Interviewer: We start with a 64-residue minibinder against a glyoxalase/bleomycin resistance/dioxygenase family protein from Zooshikella, possibly one domain of it.

The target is: MNQPDFSLHHVALTCRNLEKQQQFYEKLGFNLQRRYSDAHCSIIHMLLGSFCLEMFVFTESASPILEPKPLAQHLKQPGWQHIALKVSDLLAAREWFINEHGLIPSEIQQGRTGIQYFFIQDPEENYVEIIQA

The starting binder is: MTLEEILEEGQKLVKEGKLPEETAEAYKKLKKKNAKGELTREERKAFKEANQEILKKIKEARNQ

How does it sit?

Designer: All structures and binding outcomes here are computed, not measured. The binder has three helices. Leu3 in the first, with Phe47 and Asn51 in the third, gathers around the target's Ile104, and Leu3 and Asn51 also reach its Ile98. The binder's Arg41 and Arg44 form salt bridges with target Glu125, while Gly37, in a loop, hydrogen-bonds backbone to backbone with target Leu71 and Ala72.

Interviewer: The first mutant is Thr2→Ser/Lys59→Arg. Thr2 rests against the target's Glu95, and Lys59 has no regular partner. What happens?

Designer: Predicted affinity holds about level, so the baseline stays. Arg59 hydrogen-bonds to the backbone of target Asn99, but Ser2 only grazes Glu95, and the binder's Met1 loses its backbone bond to that glutamate. Gain and loss may cancel.

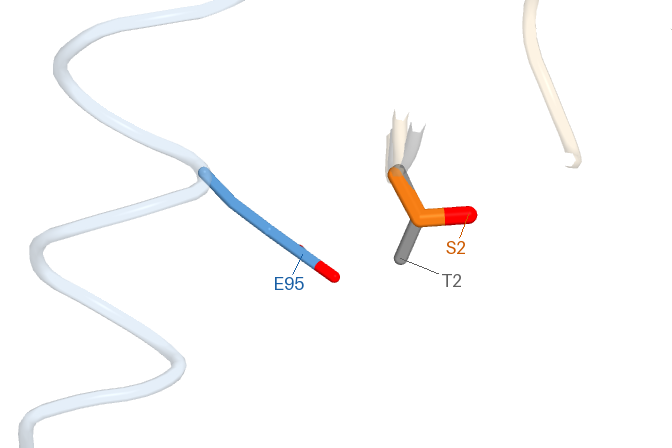
Thr2→Ser beside target Glu95, with the old side chain gray, the new one orange and target residues blue. These views use one predicted model apiece and draw its polar contacts as dashes; the text follows the consensus of the predictions, so the two can differ.

Interviewer: What about Glu38→Tyr/Gln52→Tyr? Glu38 brushes the target's Pro70, and Gln52 its Gly102.

Designer: The mutant roughly ties the baseline in silico and is set aside. Tyr38 leans on target Ala72, while Tyr52 finds no lasting partner. These rings apparently add little at the edge of the site.

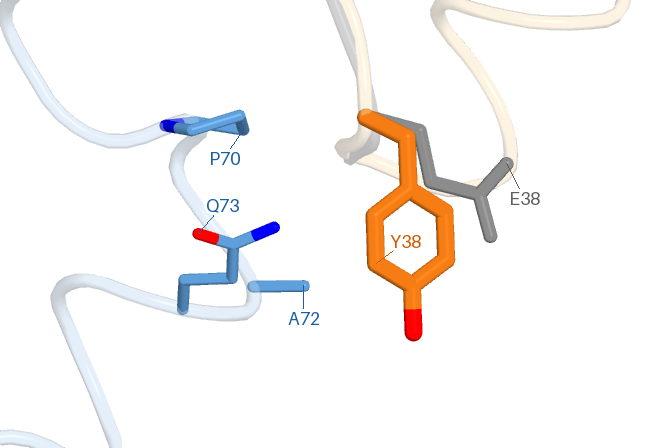
Glu38→Tyr near target Pro70, Ala72 and Gln73.

Interviewer: Next is Met1→His/Asn51→Ile. Met1's backbone bonds to target Glu95 and Asn99. Asn51 bonds to the backbone of target Ile98 and lies against Ile104.

Designer: Predicted affinity falls sharply. His1 keeps only the Asn99 bond, and Ile51 hardly reaches either target isoleucine. The binder also loses Leu3's contact with Ile104 and Arg44's salt bridge. An isoleucine side chain cannot hydrogen-bond, which may explain much of the loss, though His1 could contribute.

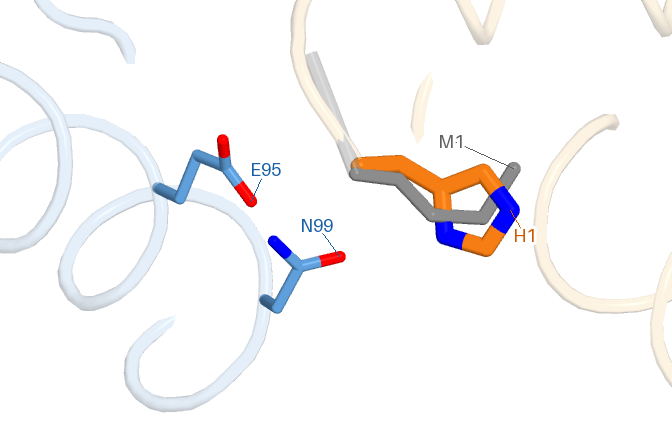
Met1→His with target Glu95 and Asn99.

Interviewer: And Leu3→Asn/Leu55→Glu? Leu3 sits against target Ile98 and Ile104, and Leu55 lightly touches Ile98 and Asn99.

Designer: It underperforms badly in silico, with no reliable placement on the target. There are no new contacts to read, but making two leucines polar probably strips hydrophobic cover from Ile98 and may unsettle the binder's own packing.

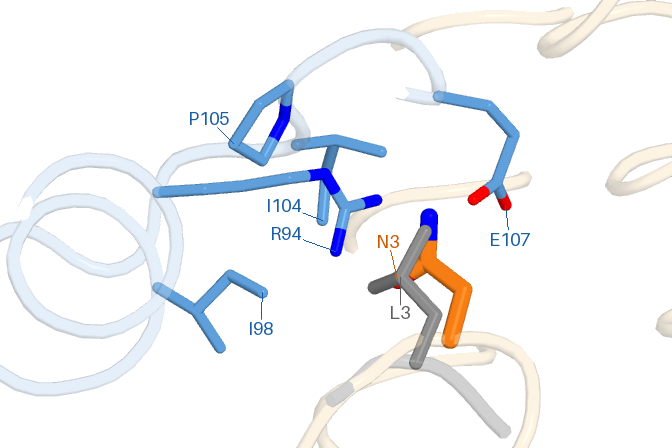
Leu3→Asn with target Arg94, Ile98, Ile104, Pro105 and Glu107.

Interviewer: Now Thr2→Ser/Gly37→Asn. Thr2 meets target Glu95, and Gly37 has its backbone bonds to Leu71 and Ala72.

Designer: Predicted affinity rises, and this becomes the baseline. Asn37 keeps those bonds and adds close contact with both target residues. Ser2 again only skims Glu95, and Leu3 slips off Ile104. Since Ser2 brings no gain in the earlier pairing, Asn37 is the likelier contributor, though it is never tested alone.

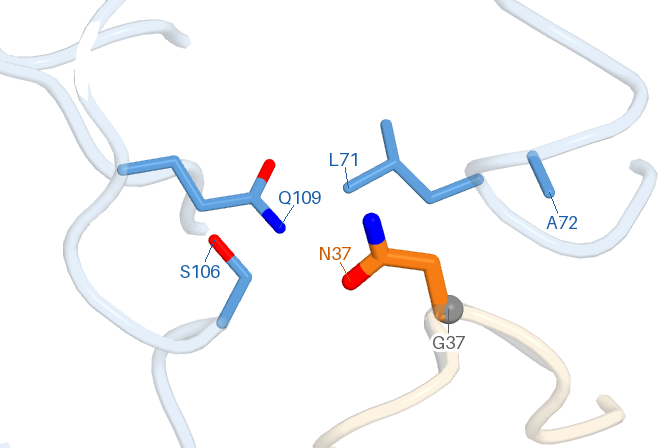
Gly37→Asn with target Leu71, Ala72, Ser106 and Gln109.

Interviewer: How does Arg44→Thr/Lys48→Trp fare? Arg44 hydrogen-bonds to the target's Gln121 and Tyr127, and Lys48 now lies against its Ile104.

Designer: There is a steep fall in predicted affinity, and the complex has no trustworthy arrangement. Threonine is probably too short to replace arginine's bonds, and tryptophan may crowd the target's loop. Either could be responsible.

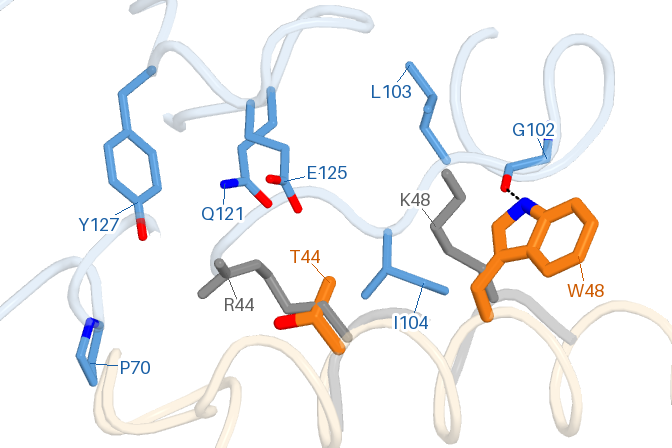
Arg44→Thr/Lys48→Trp with target residues including Leu103, Ile104, Gln121, Glu125 and Tyr127.

Interviewer: Then comes Ala35→Asn/Lys48→Glu. Ala35 just reaches target Glu107, and Lys48 contacts Ile104.

Designer: This one underperforms in silico. Yet Asn35 presses against Glu107, Glu48 meets both Leu103 and Ile104, and the binder's Leu3 regains Ile104. Its Arg44 trades packing against Gln121 for a bond to Ile104's backbone. The contacts don't explain the decline, though added negative charge may be unwelcome at a site with several glutamates.

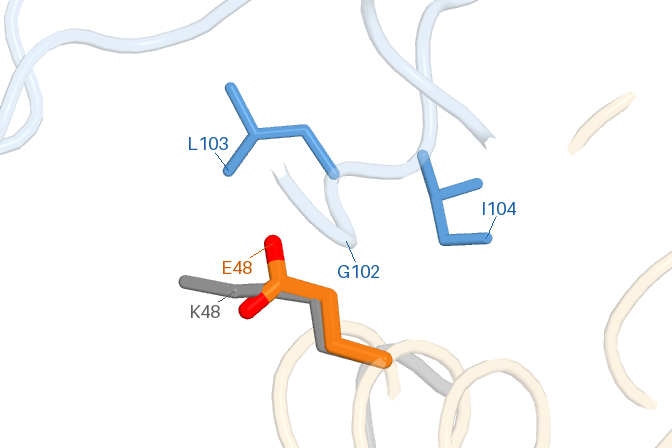
Lys48→Glu with target Gly102, Leu103 and Ile104.

Interviewer: What of Leu3→Phe/Phe47→Val? In this baseline, Leu3 touches target Ile98 and Phe47 touches Ile104.

Designer: Predicted affinity falls. Phe3 spreads across the target's Arg94, Ile98, Ile104 and Pro105, and Val47 still meets Ile104. However, the binder's Glu4 comes near target Glu107. That repulsion, or a poor fit for the ring, might outweigh the wider contact.

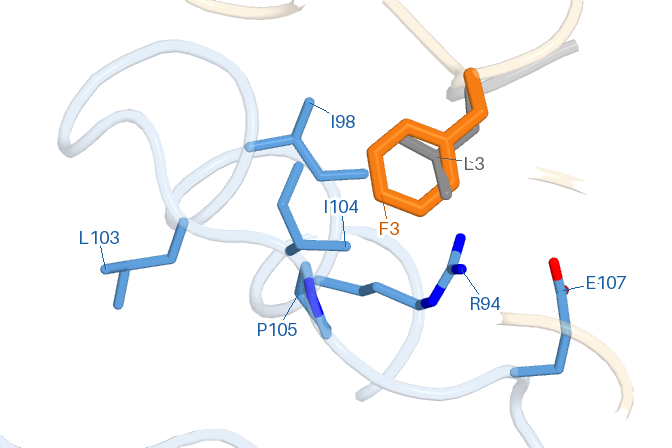
Leu3→Phe with target residues including Arg94, Ile98, Ile104 and Pro105.

Interviewer: Consider Leu3→Ala/Leu39→Ile. Leu3 rests on target Ile98, and Leu39 grazes Pro70.

Designer: It underperforms by a wide margin in silico. Ala3 scarcely reaches Arg94 and Ile98, Ile39 remains marginal at Pro70, and the binder's Arg41 stops packing against target Glu125. I suspect alanine leaves a gap that leucine fills, although the substitution at 39 may matter too.

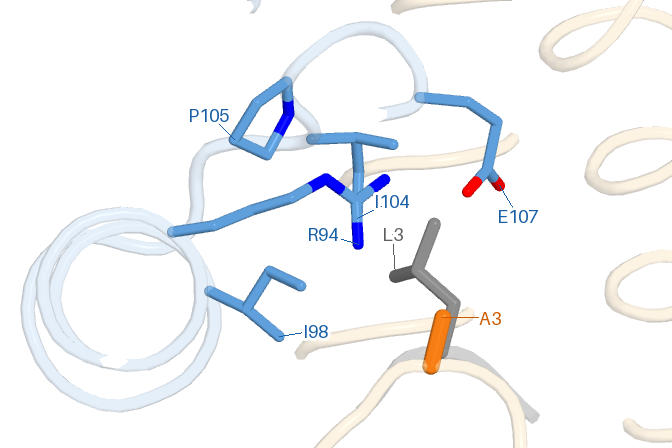
Leu3→Ala with target Arg94, Ile98, Ile104, Pro105 and Glu107.

Interviewer: Next, Lys48→Gln/Gln52→Arg. Lys48 lies on target Ile104, and Gln52 makes glancing contact with Gly102.

Designer: The mutant outperforms the baseline in silico and replaces it. Gln48 nestles against Leu103 and Ile104, while Arg52 lies along Gly102 and hydrogen-bonds to the backbone of target His101. The binder's Arg41 also picks up target Pro68. Long polar side chains seem to suit this loop's exposed backbone, but the credit belongs to the pair.

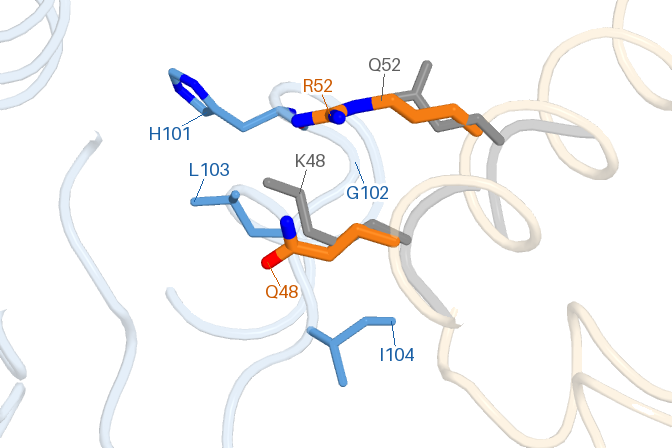
Lys48→Gln/Gln52→Arg with target His101, Gly102, Leu103 and Ile104.

Interviewer: And Phe47→Ala/Lys59→Arg? Phe47 sits against target Ile104, while Lys59 has no consistent contact.

Designer: Predicted affinity rises, so both substitutions join the baseline. Ala47 has only faint contact with Ile104, but neighbouring Gln48 gains a bond to that residue's backbone. Arg59 bonds to the backbone of target Asn99, and Arg44 loses its bond to Gln121. Removing the ring may let the helix settle against the loop. Arg59 makes the same bond in the first mutant without a net gain, so it may not be the whole explanation.

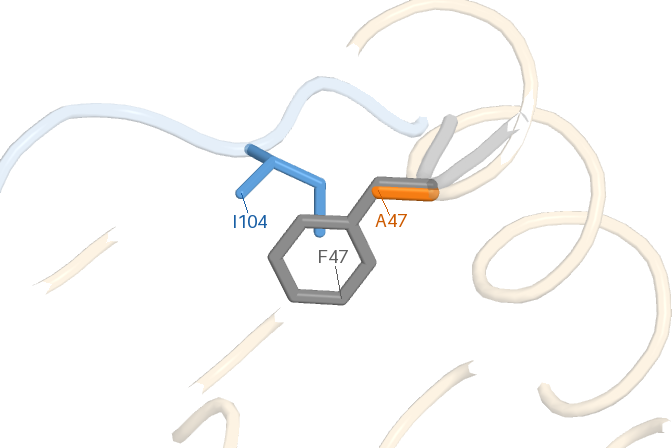
Phe47→Ala beside target Ile104.

Interviewer: Now Leu3→Phe/Asn51→Tyr. Leu3 currently contacts target Ile98 and Ile104. Asn51 also meets Ile104 and bonds to the backbones of Ile98 and Gly102.

Designer: Predicted affinity falls a long way, and the binder cannot be placed with any certainty. Two large rings may overfill the space around those isoleucines, and tyrosine is unlikely to reproduce asparagine's short-range bonds.

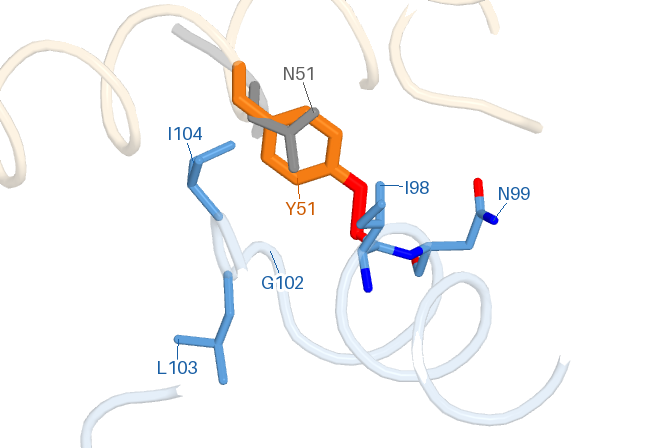
Asn51→Tyr with target Ile98, Asn99, Gly102, Leu103 and Ile104.

Interviewer: What about Gln48→Val/Lys56→Arg? Gln48 contacts target Leu103 and Ile104 and bonds to the latter's backbone. Lys56 has no stable partner.

Designer: Predicted affinity is essentially unchanged, and the baseline stands. Val48 only brushes Gly102, Leu103 and Ile104, and Arg56 remains unengaged. This suggests Gln48's bond is dispensable, so it probably does not account for the earlier improvement by itself.

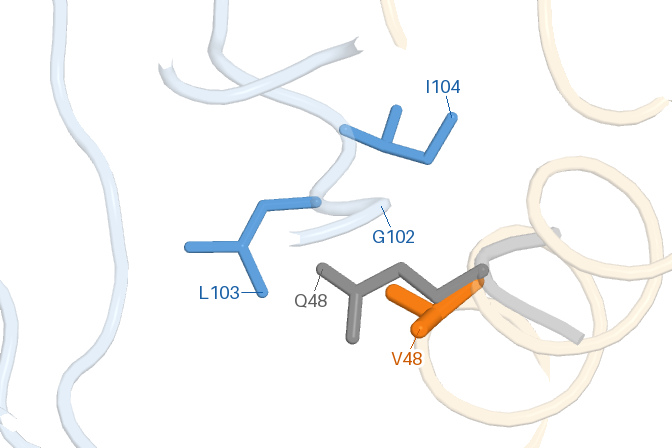
Gln48→Val with target Gly102, Leu103 and Ile104.

Interviewer: Take Arg44→Leu/Ala47→Ser. Arg44 now bonds to the backbone of target Ile104, which Ala47 touches lightly.

Designer: In silico, it underperforms. Leu44 rests against target Gln121, and Ser47 meets Ile104 more fully. But leucine gives up both the hydrogen bond and the positive charge, and serine puts a hydroxyl beside a hydrophobic side chain. Either may be costly.

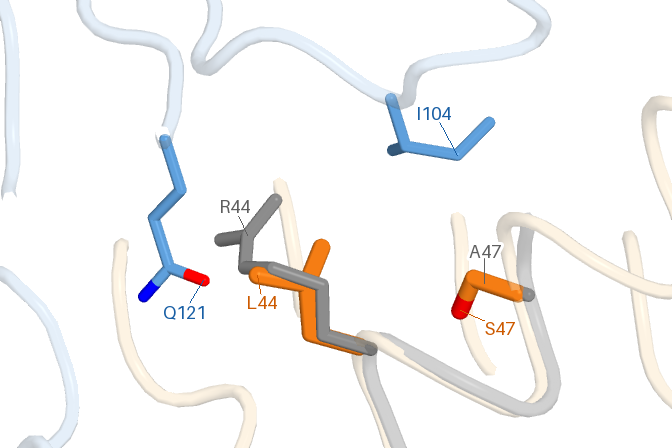
Arg44→Leu/Ala47→Ser with target Ile104 and Gln121.

Interviewer: How about Leu3→Phe/Leu55→Thr? Leu3 lies against both target isoleucines, and Leu55 against Asn99.

Designer: The fall in predicted affinity is large. Phe3 keeps only slight contact with Ile98, Thr55 hardly reaches Asn99, and the binder's Arg52 loses its bond to target His101. Phenylalanine covers a broad patch in an earlier mutant that also declines, so leucine's shape may matter more than contact area. Shortening residue 55 could add to the loss.

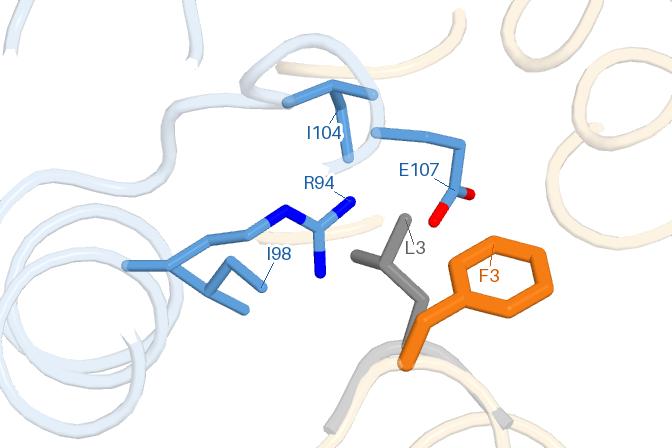
Leu3→Phe with target Arg94, Ile98, Ile104 and Glu107.

Interviewer: And Lys36→Val/Asn51→His? Lys36 grazes target Ala72. Asn51 lies against Ile104, with its bonds to the Ile98 and Gly102 backbones.

Designer: It underperforms heavily in silico. Val36 has no lasting contact. His51 keeps the Ile98 bond and touches Ile98, Gly102, Leu103 and Ile104, but loses the Gly102 bond. The binder's Leu3 and Asn34 both come off Ile104, although Leu30 gains it. The ring probably disturbs a fit that suits asparagine, with Val36's share unknown.

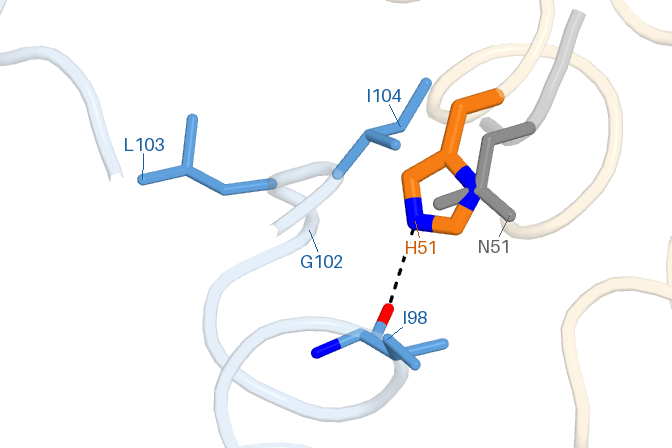
Asn51→His with target Ile98, Gly102, Leu103 and Ile104.

Interviewer: Which design comes out best overall?

Designer: The one carrying Thr2→Ser/Gly37→Asn/Phe47→Ala/Lys48→Gln/Gln52→Arg/Lys59→Arg. It far outperforms the start in silico, and its interface is predicted with confidence.

Its sequence is: MSLEEILEEGQKLVKEGKLPEETAEAYKKLKKKNAKNELTREERKAAQEANREILKKIREARNQ

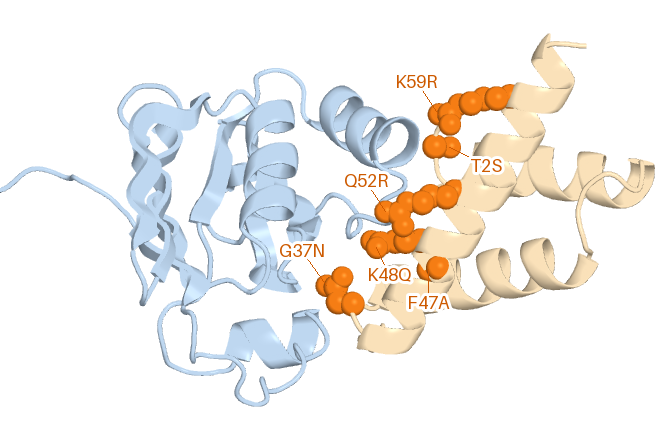
The whole final complex, with the target pale blue, the binder pale orange and side chains that differ from the start shown as orange spheres.

Interviewer: So what does this target want from a binder?

Designer: The predictions favor hydrophobic contact with the target's Ile98 and Ile104, surrounded by hydrogen bonds to its exposed backbone. On the binder, that means a medium-sized aliphatic residue at 3 and a compact amide at 51. Every mutant replacing Leu3 or Asn51 underperforms, although each has a second substitution. Leu55, against target Asn99, also looks worth keeping.

Around that centre, the predictions favor binder Asn37 against target Leu71 and Ala72, Arg41 paired with Glu67 and Glu125, and Arg44, Arg52 and Arg59 reaching the backbones of Ile104, His101 and Asn99. A small alanine fits at 47, and 48 accepts glutamine or valine. They argue against rings at 3 or 51, shortening 3, 44 or 55, and, more tentatively, tryptophan or glutamate at 48. Extra contact alone is a poor guide, since several mutants touch more of the target and still lose predicted affinity.